Design review of a nanobody against a bacterial DUF3303 domain-containing protein

Target sequence: MRLIMKFSIPVVKGNEAVSDGSLKVAFQKMVEQLQPEAAYFHLVDGCRGGTIVFEADEPSQMAVTCEPLFAALNAKIDIQPAISLDELLEKL

Starting nanobody, numbered sequentially along the chain: QVQLVESGGALVQPGGSLRLSCAASGFMSSFKVLRWYRQAPGKEREWVAGMNFVYDFISYEDSVKGRFTISRDDARNTVYLQMNSLKPEDTAVYYCNVIASHSYWGQGTQVTVSS

Computed backbone of the complex, before any changes:
């Protein structure tokens, strides 16, 4: 199932993670684990954040995906299902 | 539409090696991600390794790092999983999965590691 994840990192935690290099490590691990088809990093309500599009097979994979981001970065995470344009046009 | 066919599964002794193939019926240039999964009897399907065509990286599940290697042959439109130092816990049906416009799955190939 294709998922869109939008996340944000609290400003203070983001500053700490930049200073000690743990932000880079956390993002590298996230990308390696998720194998995303799209990853964009941008501000979310004035905080460091991003939008990641990836495939998950089962609901339990969302829990495994989110837990490192919560623990490492104190992230706020929203996830929703999505379909490609081609998938949409085939169903209409 | 992409069709995927896995092959190379066999019975092998512990410590042995196998090379799995995932042959595709489409252009690999349309692929975004190719992943290897496995499923043992009575267990959930689990991710093993991935090749990201968008960002040009390969990743492995921790229990297979250093033992399994993913590679590709563009001329044959095929991705390989080289499995070394096989253990009984590697016994499973192995599936390839391709993410493009849709999610495509092969039928799987059986790997059995037993003495």
């Amino acid at each position: 199932m294709r998922l869109i994840m939008k996340f944000s990192i609290p400003v203070v935690k983001g500053n700490e993670a930049v200073s000690d290099g743990s932000l880079k490590v956390a993002f590298q691990k996230m990308v390696e684990q998720l194998q995303p088809e799209a990853a964009y990093f941008h501000l979310v309500d004035g905080c460091r954040g991003g939008t990641i599009v990836f495939e998950a097979d089962e609901p339990s994979q969302m829990a495994v995906t989110c837990e490192p981001l919560f623990a490492a970065l104190n992230a706020k995470i929203d996830i929703q299902p999505a379909i490609s344009l081609d998938e949409l046009l085939e169903k209409l | 539409q992409v069709q995927l066919v896995e092959s190379g599964g066999a019975l092998v002794q512990p410590g042995g090696s196998l090379r799995l193939s995932c042959a595709a019926s489409g252009f690999m240039s349309s692929f975004k991600v190719l992943r290897w999964y496995r499923q043992a009897p009575g267990k959930e399907r689990e991710w093993v390794a991935g090749m990201n065509f968008v960002y040009d990286f390969i990743s492995y599940e921790d229990s297979v790092k250093g033992r399994f290697t993913i590679s590709r042959d563009d001329a044959r439109n095929t991705v390989y999983l080289q499995m070394n130092s096989l253990k009984p816990e590697d016994t499973a049906v192995y599936y390839c999965n391709v993410i493009a416009s849709h999610s495509y799955w092969g039928q799987g190939t059986q790997v059995t590691v037993s003495s």

All structures and binding outcomes described here were predicted by computer rather than measured.

Variant 1. N52V, in CDR2, was scored as a predicted loss against the starting design, the first incumbent. The binder's Asn52 had hydrogen-bonded to the target's Gln35 through both backbone and side chain, and to the backbone of target Pro36. Valine only rested against Gln35. Its side chain cannot form hydrogen bonds, which probably made it a poor partner for this polar loop.

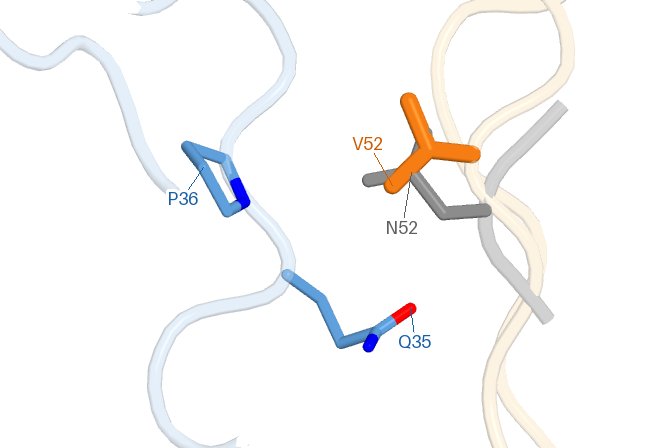
The N52V swap beside target Gln35 and Pro36, with the old side chain in gray, the new one in orange and target residues in blue. Dashes in these pictures mark polar contacts in a single prediction; a bond that most other predictions lack is treated as absent in the text.

Variant 2. N52F was thought to leave the binder far less able to bind the target. No reliable placement of the binder emerged, so there were no new contacts to inspect. Phenylalanine lacks the amide that Asn52 had offered to target Gln35 and Pro36, and its rigid ring may also have been hard to fit.

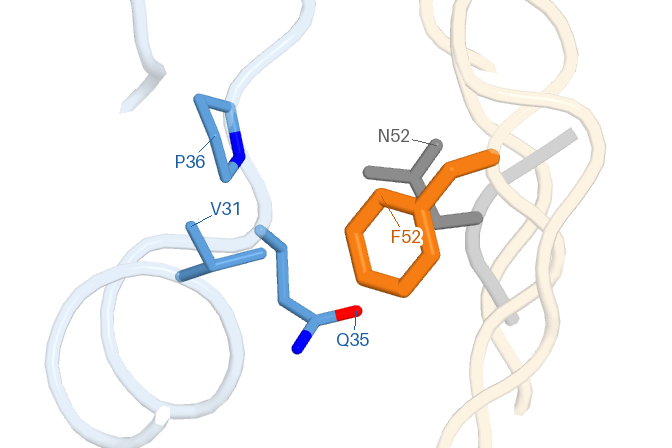
The N52F swap, shown with target Val31, Gln35 and Pro36.

Variant 3. Carrying H102G, in CDR3, the binder formed a weaker predicted interaction than the incumbent did. Its His102 had lain against Glu87 and hydrogen-bonded to Glu90, both on a target helix. Glycine merely grazed Glu87, and binder Lys32 now sat near the like charge of target Arg2. Losing a polar ring suited to this acidic patch was the likely cost, perhaps along with a floppier loop.

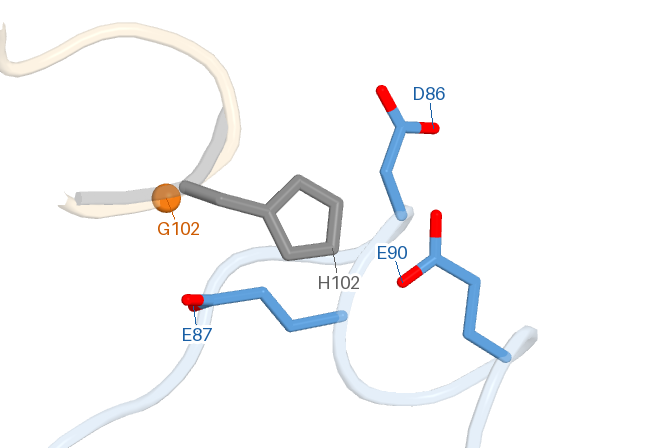
The H102G swap, shown with target Asp86, Glu87 and Glu90.

Variant 4. The G50Y variant, altered in CDR2, was modelled as associating less readily than the incumbent. Binder Gly50 had only brushed target Gln35, whereas tyrosine leaned on it and hydrogen-bonded to the backbone of target Pro36. Other contacts shifted: binder Arg35 traded its hydrogen bond to the target's Glu55 backbone for a salt bridge with that residue, and binder Tyr37 lost its bond to target Asp57. The ring's new contacts apparently did not repay the disturbance.

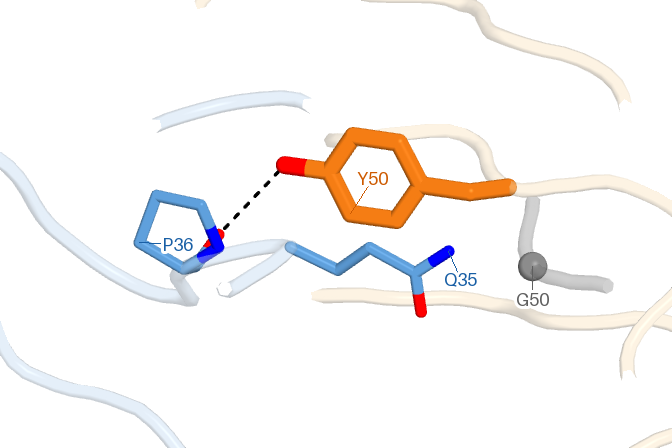
The G50Y swap, shown with target Gln35 and Pro36.

Variant 5. The predicted verdict on N52M was a loss. Methionine lay across target Val31, Gln35 and Pro36 but made none of the hydrogen bonds of Asn52. Binder Phe57 also left target Gln35, and binder Ser59 lost its bond to the backbone of target Glu32. Alongside valine and phenylalanine, this suggested that nonpolar contact was no substitute for the amide at position 52.

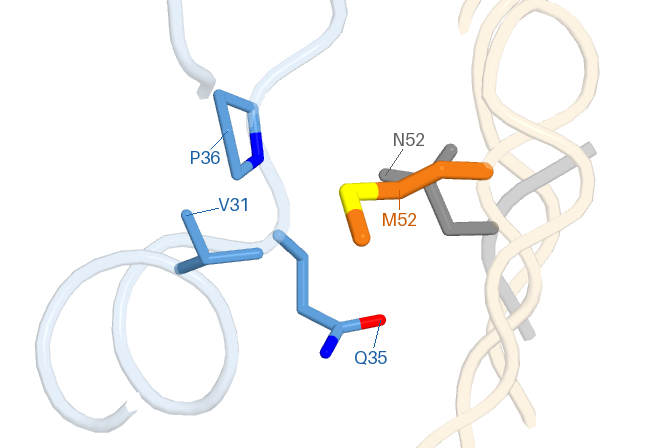
The N52M swap, shown with target Val31, Gln35 and Pro36.

Variant 6. G50R was expected to leave the binder about as able to bind as before, and the incumbent stayed. Where glycine had made little contact, arginine lay along target Gln35 and hydrogen-bonded to the backbone of target Glu32 and Gln33. However, binder Phe57 came away from target Glu32 and Gln35, and binder Arg35 lost its bond to the target's Glu55 backbone. Gains and losses seemed to cancel, and size alone evidently did not exclude a residue here.

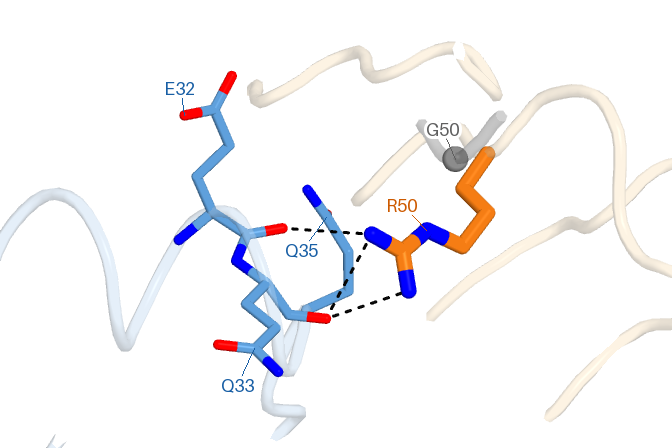
The G50R swap, shown with target Glu32, Gln33 and Gln35.

Variant 7. With Y55E, in CDR2, the computed interaction was far weaker than the incumbent's. Binder Tyr55 had covered Ala38 and Ala39 on a target strand and hydrogen-bonded to the Ala39 backbone. The glutamate variant could not be positioned with confidence. A carboxylate is a poor cover for alanine methyl groups, and it may also have been repelled by nearby target Glu37.

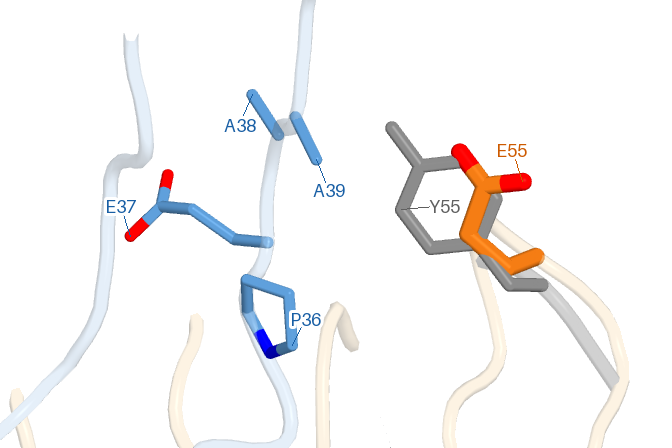
The Y55E swap, shown with target Pro36, Glu37, Ala38 and Ala39.

Variant 8. Y55A was predicted to make the binder associate far less readily than the incumbent. Again no dependable arrangement of the complex was found. Alanine is uncharged, so repulsion could not account for both results at this position. The simpler inference was that the binder relied on tyrosine itself, with its broad ring against target Ala38 and Ala39 and its hydrogen bond to the strand.

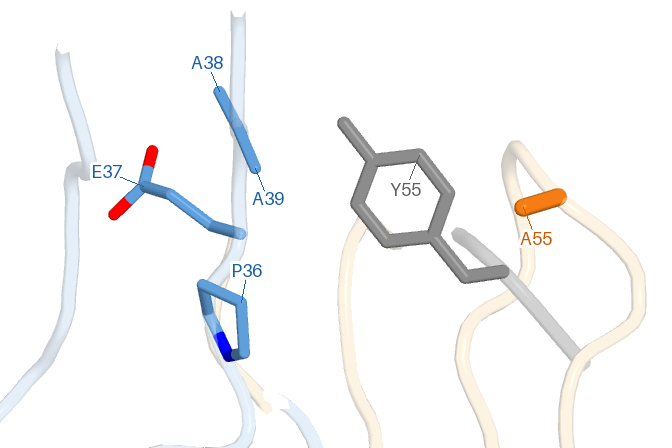
The Y55A swap, shown with target Pro36, Glu37, Ala38 and Ala39.

Variant 9. I99L, in CDR3, was scored as a predicted gain and became the incumbent. Binder Ile99 had touched target Glu55, while leucine reached both Glu55 and Glu37. Branching farther from the backbone may have helped it meet the nonpolar stems of these glutamates. Binder Arg35 exchanged its bond to the target's Glu55 backbone for a salt bridge with that residue and a bond to the target's Gln35 backbone. At target Asp57, binder Arg45 gained a salt bridge as binder Tyr37 lost its hydrogen bond.

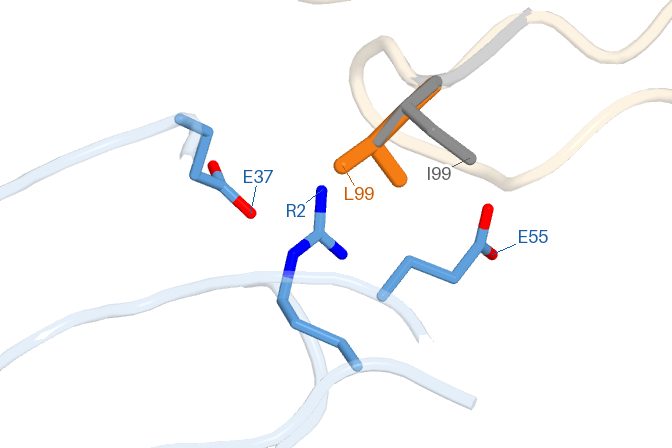
The I99L swap, shown with target Arg2, Glu37 and Glu55.

Variant 10. G50D was thought to leave the binder much less able to bind than the I99L incumbent, in which the backbone of Gly50 hydrogen-bonded to target Gln35. Aspartate pressed against Gln35 without that bond, and the binder shifted on the target. Binder Arg35, Glu44 and Arg45 lost their links to the target's Gln35 backbone, Ser60 and Asp57, respectively. A short acidic side chain probably sat badly against an already acidic face.

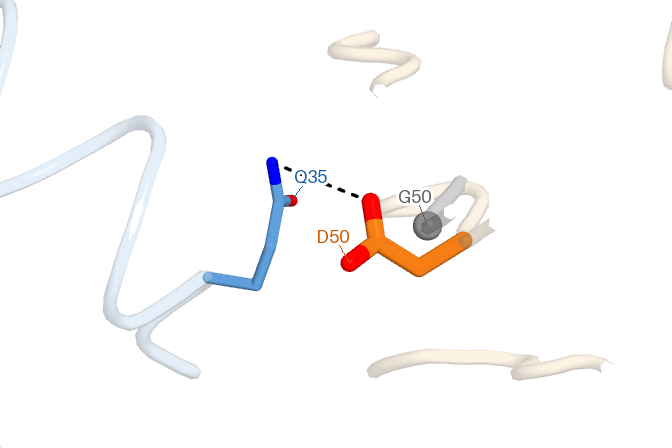
The G50D swap, shown with target Gln35.

Variant 11. Carrying S103R, in CDR3, the binder formed a much weaker modelled interaction than the incumbent. Its Ser103 had hydrogen-bonded to target Glu55, and arginine formed salt bridges with both Glu55 and Asp57. Yet binder Arg35 and Arg45 lost their own bridges to those residues, and binder Glu44 left target Ser60 and lay near the like charge of target Glu58. The new arginine seemed to compete for acidic partners that were already taken.

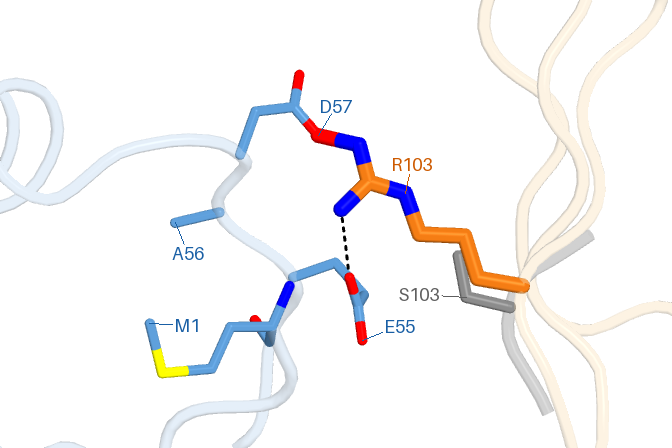
The S103R swap, shown with target Met1, Glu55, Ala56 and Asp57.

Variant 12. In the prediction, the S103Y variant associated far less readily than the incumbent. Tyrosine rested against target Glu55 and hydrogen-bonded to the backbone of target Met1, giving up serine's bond to Glu55. These modest contact changes did not explain so large a drop. Taken with arginine, the result suggested that this position preferred a small polar residue.

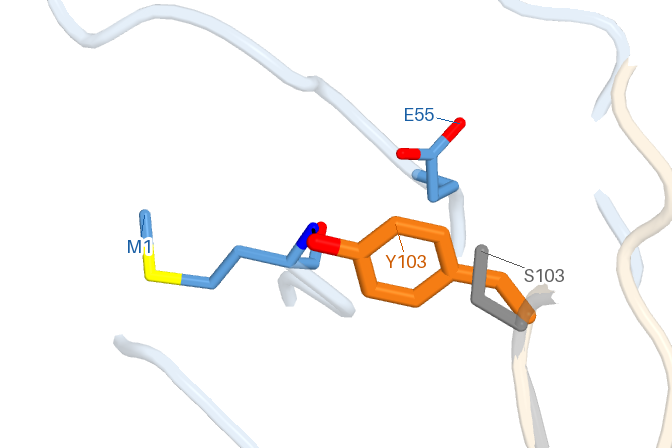
The S103Y swap, shown with target Met1 and Glu55.

Variant 13. N52F, this time on the I99L background, drew a predicted verdict of a large loss. Binder Asn52 had still been hydrogen-bonded to target Gln35 and the Pro36 backbone, and phenylalanine once more left the binding arrangement uncertain. The improvement in CDR3 apparently had not relieved the dependence on this asparagine.

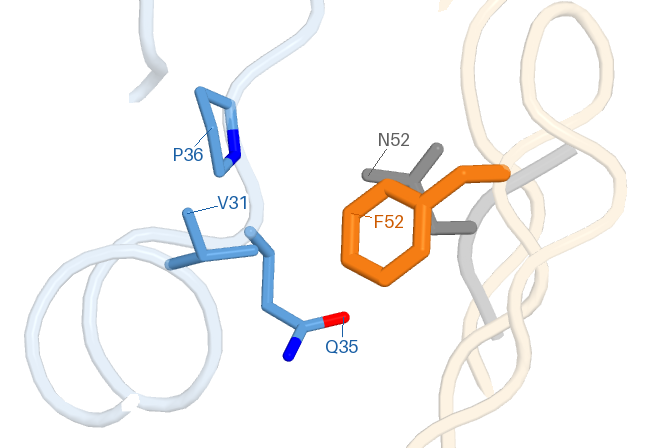
The N52F swap on the I99L background, shown with target Val31, Gln35 and Pro36.

Variant 14. G50L was expected to leave the binder far less able to bind. No trustworthy complex was obtained, so the fate of the Gly50 backbone bond to target Gln35 was unknown. Leucine and aspartate both branch close to the backbone and may have crowded Gln35, where slender arginine could reach past it to polar partners. That comparison was tentative, since arginine had been tried before I99L.

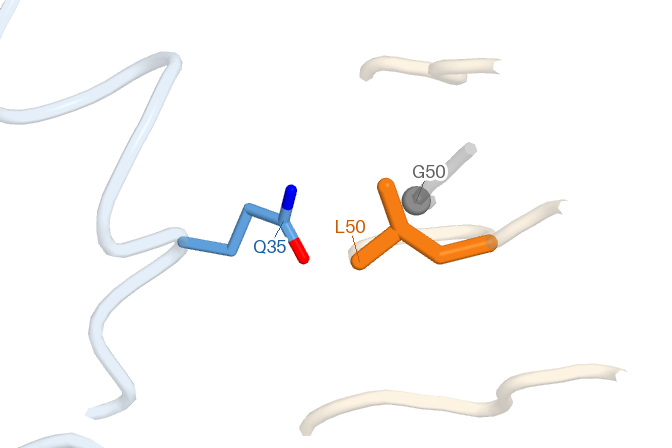
The G50L swap, shown with target Gln35.

Variant 15. With F57V, in CDR2, the predicted interaction was weaker than the incumbent's. Binder Phe57 had spanned target Val31, Glu32 and Gln35, where a helix runs into a loop. Valine kept Val31 and Glu32 but fell short of Gln35, and the backbones of binder Gly50 and Asn52 lost their bonds to that glutamine. The ring may therefore have helped hold Gln35 in place for its other partners.

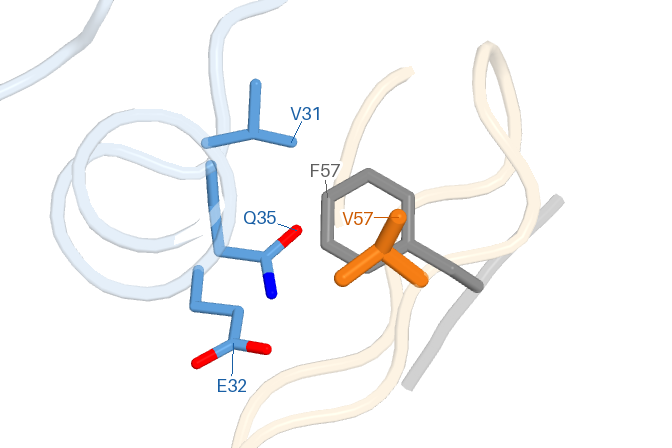
The F57V swap, shown with target Val31, Glu32 and Gln35.

Variant 16. The V33D variant, altered in CDR1, was computed to associate far less readily than the incumbent. Binder Val33 had sat against target Gln35, and with aspartate the model could not place the binder reliably. Burying a negative charge close to target Glu37 was a plausible cause, although a single swap could not separate that from the loss of valine's nonpolar surface.

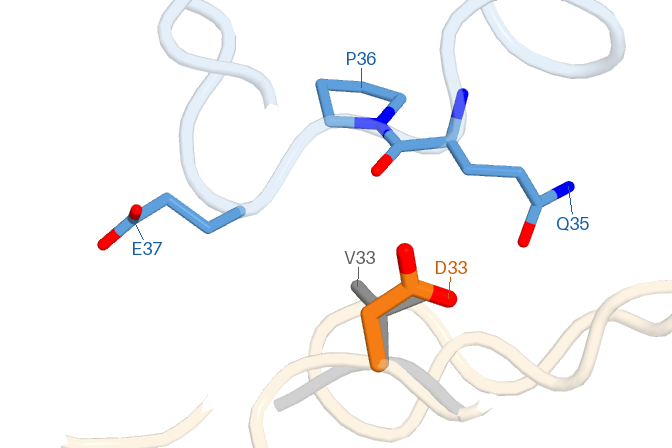
The V33D swap, shown with target Gln35, Pro36 and Glu37.

Variant 17. R35K, in CDR1, was scored as a predicted gain and joined I99L in the incumbent. Binder Arg35 had hydrogen-bonded to the backbone of target Leu34 and Gln35 and formed a salt bridge with target Glu55. Lysine instead lay against Gln35 and bonded to the Glu55 backbone. Its slimmer tip may have fitted better while keeping a positive charge near the acidic surface, but with a salt bridge gone, the contacts alone did not explain the gain.

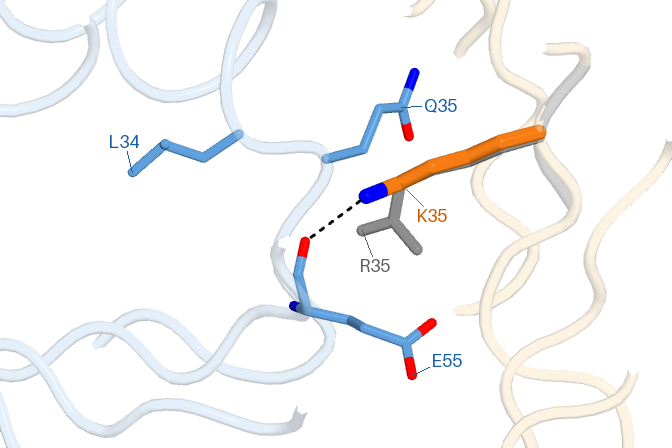
The R35K swap, shown with target Leu34, Gln35 and Glu55.

Variant 18. F57K was thought to leave the binder much less able to bind than the incumbent carrying I99L and R35K. Binder Phe57 had rested on target Val31 and Gln35, whereas lysine only skimmed Gln35. As with valine, binder Gly50 lost its backbone bond to Gln35 and binder Glu44 its bond to target Ser60. Lysine also gave up Val31, which might explain why it fared worse than the smaller but nonpolar valine.

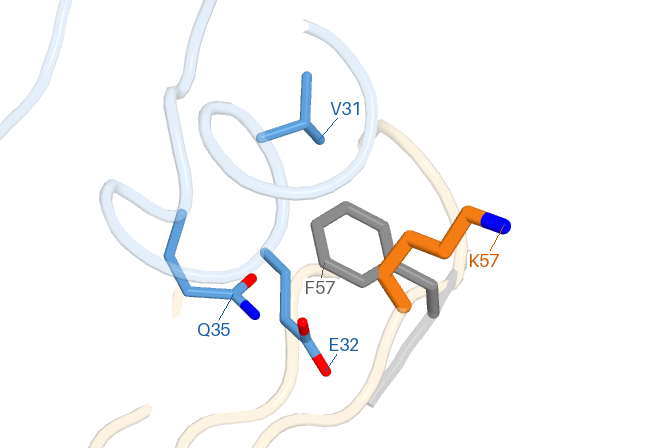
The F57K swap, shown with target Val31, Glu32 and Gln35.

The best design overall carried I99L and R35K. It was predicted to bind better than the starting nanobody, with moderate confidence in the modelled interface.

Final sequence: QVQLVESGGALVQPGGSLRLSCAASGFMSSFKVLKWYRQAPGKEREWVAGMNFVYDFISYEDSVKGRFTISRDDARNTVYLQMNSLKPEDTAVYYCNVLASHSYWGQGTQVTVSS

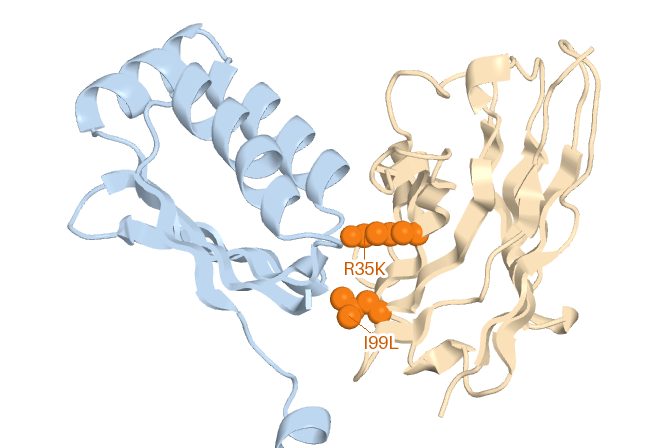
The final complex, with the target in pale blue, the binder in pale orange and the side chains changed by R35K and I99L as orange spheres.

The predictions favored a binder that closely surrounded the target's Gln35 and the adjoining helix and strand. On the binder, this meant the amide of Asn52 for hydrogen bonds to that loop, the ring of Tyr55 against target Ala38 and Ala39, the ring of Phe57 against target Val31 and Gln35, and nonpolar Val33 beside Gln35. Nothing tried at binder position 50 improved on glycine, although arginine was tolerated in the starting design.

On the target's acidic surfaces, the predictions favored binder Leu99 against Glu37 and Glu55, binder Lys35 at the Glu55 backbone, the small hydroxyl side chain of binder Ser103 bonded to Glu55, and binder His102 against Glu87 and Glu90. Both predicted gains came from swaps that kept the chemistry and adjusted the shape. The predictions argued against acidic residues at binder positions 33, 50 and 55, nonpolar ones at 52, leucine or tyrosine at 50, bulky ones at 103, and removing the rings at 55, 57 or 102. They also gave no reward for new salt bridges that displaced existing ones.